# Design review: a minibinder against an Elstera phage tail assembly protein

This site on the phage tail assembly protein from Elstera is largely polar. Lysines and arginines lie among acidic residues, hydroxyls and exposed backbone, with little hydrophobic surface. Water already solvates such groups well, so a binder has to repay the cost of displacing it.

Target sequence: MDKLTYTLETPVQFTASRRVEELRFRSELKAGDLERLDRAEGRIGGTFQILAALSGEPVELIRALSAQDYLKIVEFLRPFCHPFLGTGAS

The starting design, a helical minibinder of 91 residues: GLTAKEAAAQETEALEAEFEGIDTDELDNDTLEEVQKLQGELAKEGDAIVKKYPNNLRKLRREVRRVVRRLRRKLRRILRRNRRRRRRAAQ

Co-folded model of the target and the binder:
């Protein structure tokens, strides 16, 4: 119900017919979302999978985010999902 | 005239609307991943077709329609299976 909305500074042209200008995230992880970490490629890959689960968007779209938007999204979600957003944002 | 990207956009529009209309919060994770895989396939194959036929819009449209038809069929099967699982869980 309660979605967290982040407006992209750099919109993503994901397909020829779809331009993405915002992402909406669930504010809570479900236990089933964590199963994606078993299939993830590295720690950043794990974060991509969590963002895909929370946003409902394919991981390919998450990979296409600008680095700045990606890092801002991680910080934006940190209060809600901190333990599982272990990016190399340092 | 239309560019290759604009022609591809016309051919994929309805399928993208189907993706956007899905309430992903009602899908289990396996189903959501299947749907997301199809979205990724559409993006990758559509981009490849646009790059392959930048000046042959007839062939571009034909190839994009083939991709769209295949992915739409897969998507509808995935969603039908999910609806059947929801009905059983509600009993």
């Amino acid at each position: 119900m309660d979605k967290l909305t982040y407006t992209l500074e750099t919109p993503v042209q994901f397909t020829a017919s779809r331009r993405v200008e915002e992402l909406r995230f669930r504010s809570e992880l479900k236990a089933g979302d964590l199963e994606r970490l078993d299939r993830a490629e590295g720690r950043i890959g794990g974060t991509f999978q969590i963002l895909a689960a929370l946003s409902g968007e394919p991981v390919e779209l998450i990979r296409a985010l600008s680095a700045q938007d990606y890092l801002k999204i991680v910080e934006f979600l940190r209060p809600f999902c901190h333990p599982f957003l272990g990016t190399g944002a340092s | 005239g239309l560019t290759a990207k604009e022609a591809a956009a016309q051919e994929t529009e309805a399928l993208e609307a189907e993706f956007e209309g899905i309430d992903t919060d009602e899908l289990d994770n396996d189903t959501l991943e299947e749907v997301q895989k199809l979205q990724g396939e559409l993006a990758k194959e559509g981009d490849a077709i646009v790059k392959k036929y930048p000046n042959n819009l007839r062939k571009l449209r034909r190839e994009v329609r083939r991709v769209v038809r295949r992915l739409r069929r897969k998507l509808r099967r995935i969603l039908r299976r999910n609806r059947r699982r929801r009905r059983r869980a509600a009993q």

All structures and outcomes here come from computed models of the complex, and none is measured. Each mutant is made from the best binder so far, the incumbent, and compared with it.

## Helix 1 and the following loop

The first mutant is Thr12Val + Glu20Asp + Gly40Ala. In the binder, Thr12 hydrogen-bonds to target Ser17, Glu20 forms a salt bridge with target Arg18, and Gly40 grazes target Phe14, Pro58 and Glu60. The predicted effect is unfavorable for binding. No reliable pose emerges. A lost hydroxyl, a shorter acid or an added methyl could each be responsible.

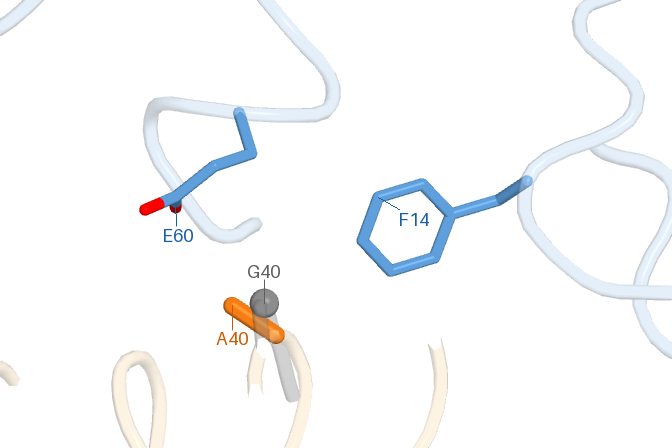
Gly40Ala near target Phe14 and Glu60, with the old residue gray, the new one orange and target residues blue. Here and below, any dashes link polar atoms that lie close in one sampled model; a bond that most other predictions lack is treated as absent in the text.

Glu16Arg replaces a binder glutamate that hydrogen-bonds to and rests against target Thr15. With it applied, predicted binding is greatly reduced, and the binder cannot be placed with confidence. A long cation probably suits neither that hydrogen-bond site nor nearby target Arg18.

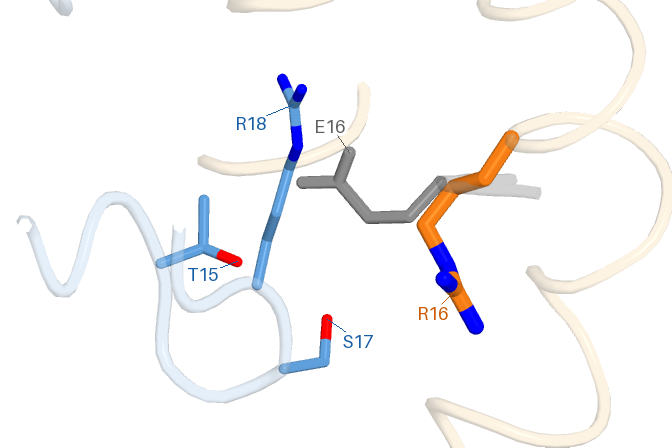
Glu16Arg beside target Thr15, Ser17 and Arg18.

Asp25Gln alters the binder's loop, where aspartate pairs with target Lys3 and Arg26 and makes a backbone hydrogen bond to target Lys30. The model flags a possible affinity loss. The pose becomes uncertain, plausibly because a neutral amide cannot replace the salt bridges.

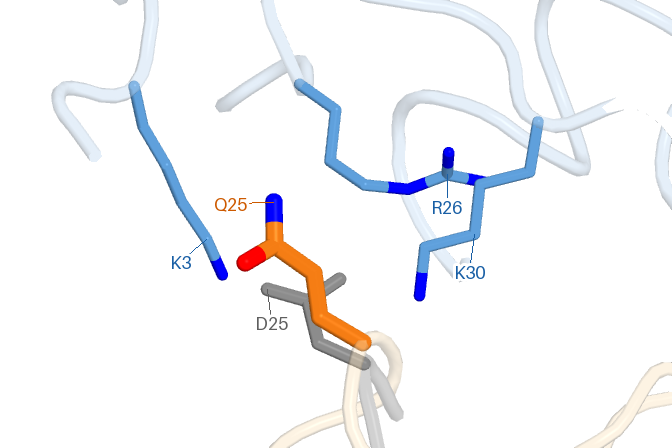
Asp25Gln with target Lys3, Arg26 and Lys30.

Glu16Ala trims the binder side chain that meets target Thr15 to a methyl. The short version: worse binding is predicted. No dependable complex results, which suggests that the carboxylate contributes and that arginine's problem goes beyond bulk.

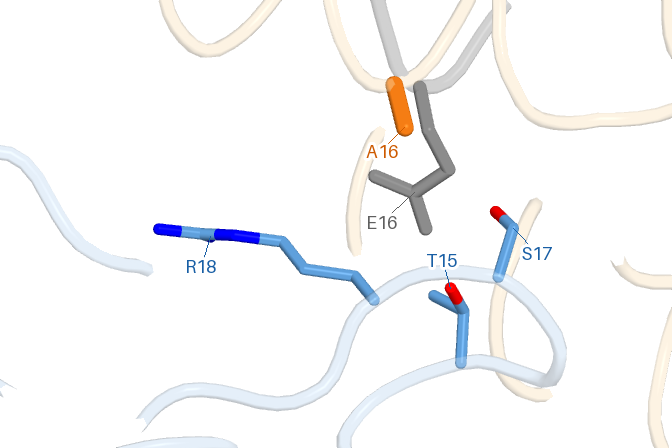
Glu16Ala beside target Thr15, Ser17 and Arg18.

## The target's exposed backbone

Gln36His changes a residue of binder helix 2 that hydrogen-bonds to target Arg36 and to the backbone of target Ala52, Gly56 and Glu57. The computed effect on binding is unfavorable, and the docking is unresolved. Glutamine's flexible amide both donates and accepts hydrogen bonds, in a geometry that a rigid ring probably cannot copy.

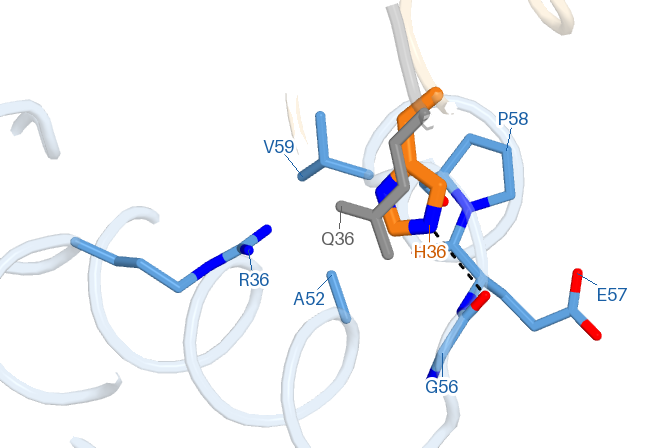
Gln36His among target Arg36, Ala52, Gly56, Glu57, Pro58 and Val59.

Thr12Glu exchanges the helix 1 hydroxyl that bonds to target Ser17 for a longer, acidic side chain. With it applied, modelled binding is enhanced, and this mutant becomes the incumbent. Binder Glu12 hydrogen-bonds to the backbone of target Ala16 and Ser17, presumably because a carboxylate suits the loop's NH groups. Binder Leu42 also gains packing against target Thr15, while binder Glu16 loses it.

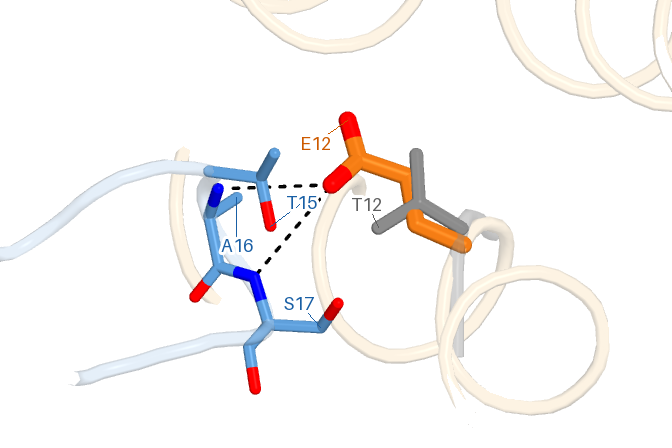
Thr12Glu beside target Thr15, Ala16 and Ser17.

## Where the loop meets helix 2

Leu32Asn replaces a binder leucine that only brushes target Arg36, Ala53 and Gly56. The prediction flags a possible loss of affinity. Asparagine makes no lasting contact. Binder Glu20 and Asp25 lose their salt bridges to target Arg18 and Lys3, respectively, and binder Gln36 trades its bond to target Ala52 for packing against target Gly56. Leucine may therefore help seat the wider interface.

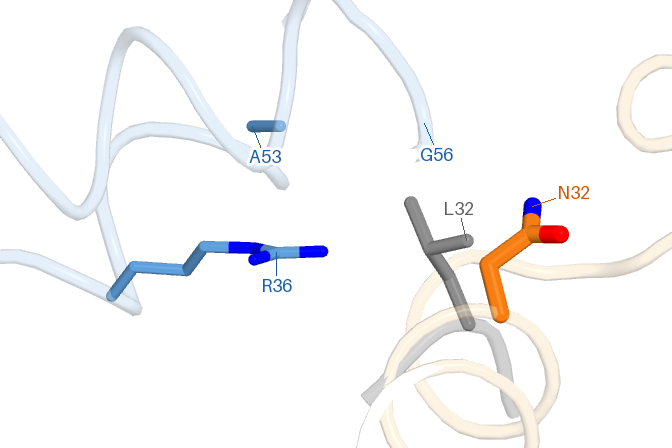
Leu32Asn near target Arg36, Ala53 and Gly56.

Asp25Gln returns, now on the Glu12 background, where the aspartate still pairs with target Lys3 and Arg26. In short, much worse binding is expected. Again no trustworthy pose appears, reinforcing the inference that this basic patch needs a countercharge.

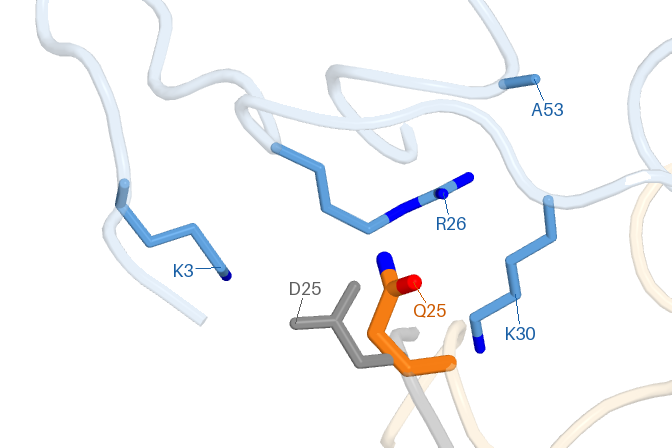
Asp25Gln with target Lys3, Arg26, Lys30 and Ala53.

## Around target Phe14 and Thr15

Glu12Ser + Gln39Trp + Ala43Tyr changes binder residues that contact, respectively, the target's Ala16–Ser17 backbone, Pro58 and Phe14. The predicted effect is unfavorable for binding. Binder Trp39 lies against target Phe14, Arg18 and Pro58, and binder Tyr43 against target Phe14 and Glu60, but Ser12 loses hold of the target. Binder Asn29 also loses its bond to target Gly32. The added packing may not repay the lost hydrogen bonds, though the mutations cannot be judged separately.

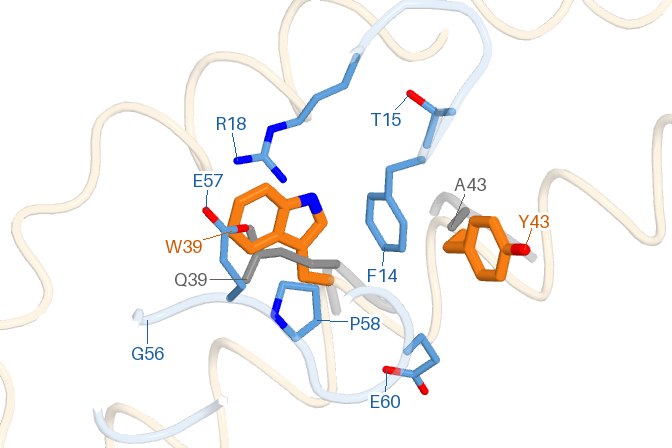
Gln39Trp + Ala43Tyr with target residues including Phe14, Arg18, Pro58 and Glu60.

Ala43Glu puts an acid where the binder's methyl meets target Phe14. With it applied, binding is expected to be reduced. Glutamate touches target Phe14 and Thr15 without gaining a polar bond, and binder Glu33 loses its salt bridge to target Arg36. Partly burying a charge beside a phenyl ring is probably costly.

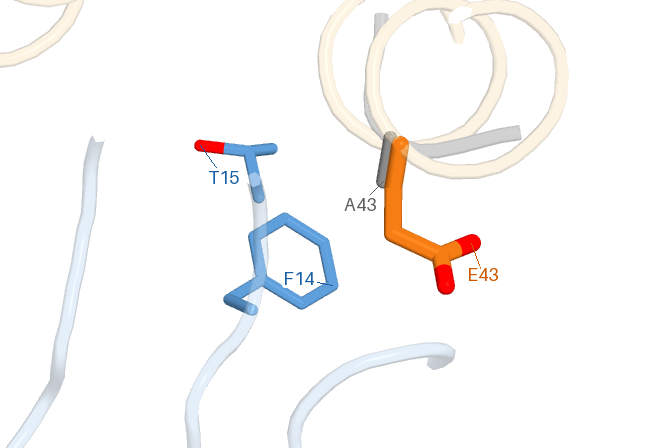
Ala43Glu against target Phe14 and Thr15.

Glu16Asp shortens the binder acid that now bonds to target Thr15 and leans on target Arg18. The model flags a large possible affinity gain, and the mutation joins Thr12Glu in the incumbent. Binder Asp16 hydrogen-bonds to both target Thr15 and Ser17 and sits against the threonine. The shorter chain seems to position the carboxylate better, with less flexibility to lose on binding.

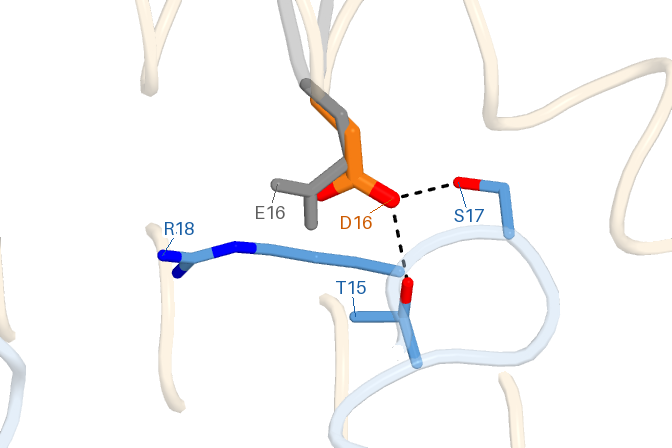
Glu16Asp beside target Thr15, Ser17 and Arg18.

Next is Gln39Met + Val50Ile + Leu57Pro. Binder Gln39 rests on target Pro58, while the other two have no persistent target contact. The short version: better binding is predicted, and all three are carried forward. Binder Met39 stays on target Pro58, Ile50 just reaches target Ala16, and Pro57, in helix 3, remains out of steady contact. Methionine may suit the target's nonpolar proline ring, but the contacts change too little to explain the gain or assign credit.

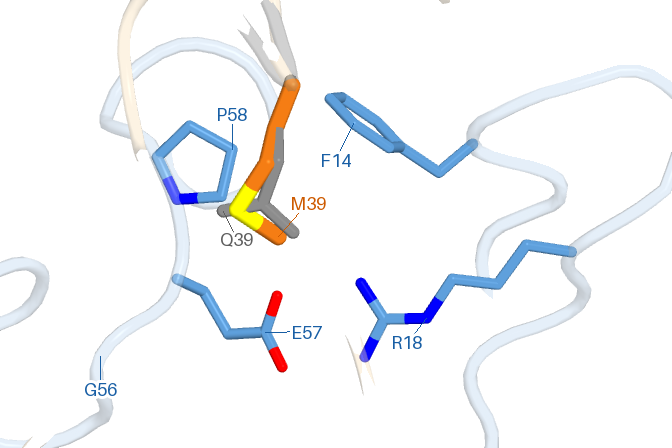
Gln39Met near target Phe14, Arg18, Gly56, Glu57 and Pro58.

## Across the faces of helices 1 and 2

Ala9Leu + Leu32Met + Ala43Arg alters the binder alanine against target Ala16 and Ser17, the leucine skimming target Ala53, and the alanine on target Phe14. The computed effect is strongly unfavorable for binding. New contacts do form: binder Leu9 makes a backbone hydrogen bond to target Ser17, Met32 meets target Ala53, and Arg43 bonds to the backbone of target Phe14. However, binder Asp16 loses its bond to target Ser17 and its packing on target Thr15. Added bulk may be displacing contacts worth more than those gained.

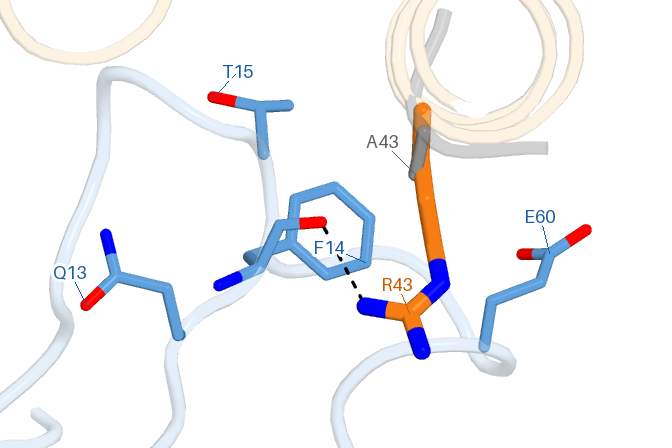
Ala43Arg near target Gln13, Phe14, Thr15 and Glu60.

Ala9Arg + Glu20Tyr + Leu42Pro replaces the binder's partners for target Ala16 and Ser17, Arg18, and Thr15, respectively. With these applied, predicted binding falls sharply, and no credible pose is found. Tyrosine cannot form the salt bridge, proline may distort helix 2, and arginine may crowd the target loop, but their shares are unknown.

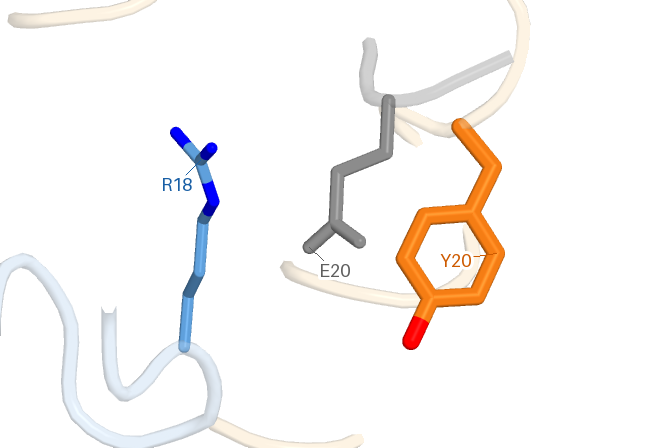
Glu20Tyr beside target Arg18, with the mutant laid onto the earlier design's pose.

Asp16Tyr substitutes an aromatic ring for the binder carboxylate bonded to target Thr15 and Ser17. The flag is a large predicted affinity loss. The binder's placement is unresolved. Taken with arginine, alanine and glutamate, this points to a site that prefers a compact acid.

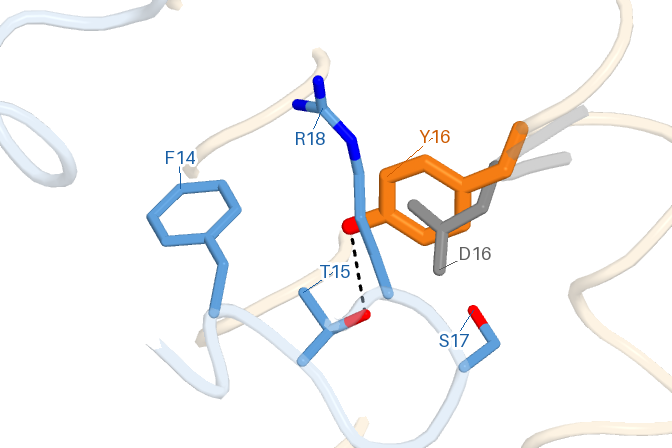
Asp16Tyr beside target Phe14, Thr15, Ser17 and Arg18.

Asn29Ser + Gln36Asp + Gly40Asn acts along helix 2. Binder Asn29 bonds to the backbone of target Gly32, Gln36 links target Arg36 with nearby backbone, and Gly40 lightly touches target Phe14, Pro58 and Glu60. In short, far worse binding is expected. The model settles on no pose. Aspartate lacks glutamine's reach and donor group, a plausible cause, although the other mutations may contribute.

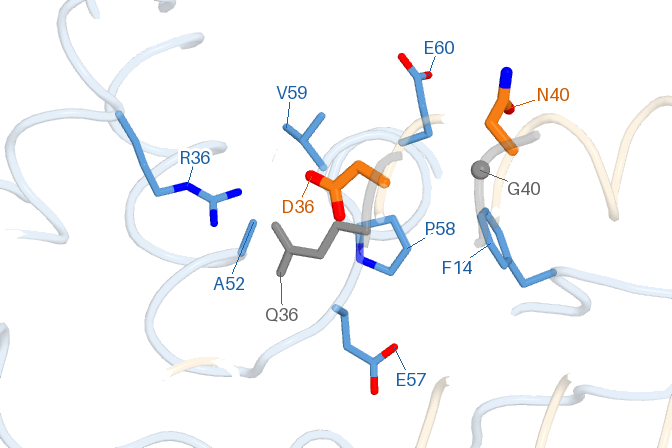
Gln36Asp + Gly40Asn among target residues including Phe14, Arg36, Ala52, Pro58 and Glu60.

## The whole interface

The best design carries Thr12Glu + Glu16Asp + Gln39Met + Val50Ile + Leu57Pro. It has a confidently modelled interface and is predicted to bind far better than the start.

Final sequence: GLTAKEAAAQEEEALDAEFEGIDTDELDNDTLEEVQKLMGELAKEGDAIIKKYPNNPRKLRREVRRVVRRLRRKLRRILRRNRRRRRRAAQ

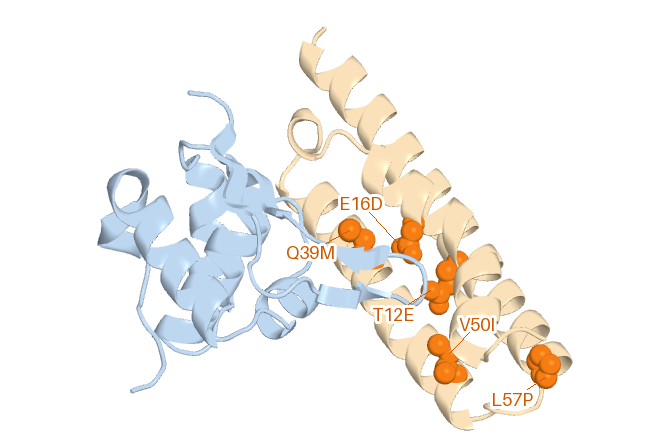
The final complex, with the target pale blue, the binder pale orange and side chains that differ from the start as orange spheres.

The predictions favor acids of well-matched length facing the target's Thr15–Ser17 stretch: glutamate at binder position 12 and, above all, aspartate at 16. They also favor keeping binder Asp25 near target Lys3 and Arg26, and binder Gln36 against the target backbone. Binder Glu20, Asn29 and Glu33 supply further polar contacts, though none is tested alone.

For packing, the predictions favor modest nonpolar side chains on the binder: Leu32, Ala43 and, less certainly, Met39 and Leu42. They disfavor neutralizing Asp25, replacing Gln36, making position 32 polar, removing the acid at 16 or adding one at 43. Bulky residues at binder positions 9 and 43 also deserve caution, although that evidence comes from combined mutations. Extra contacts alone do not ensure better predicted binding, especially when existing hydrogen bonds are lost in exchange.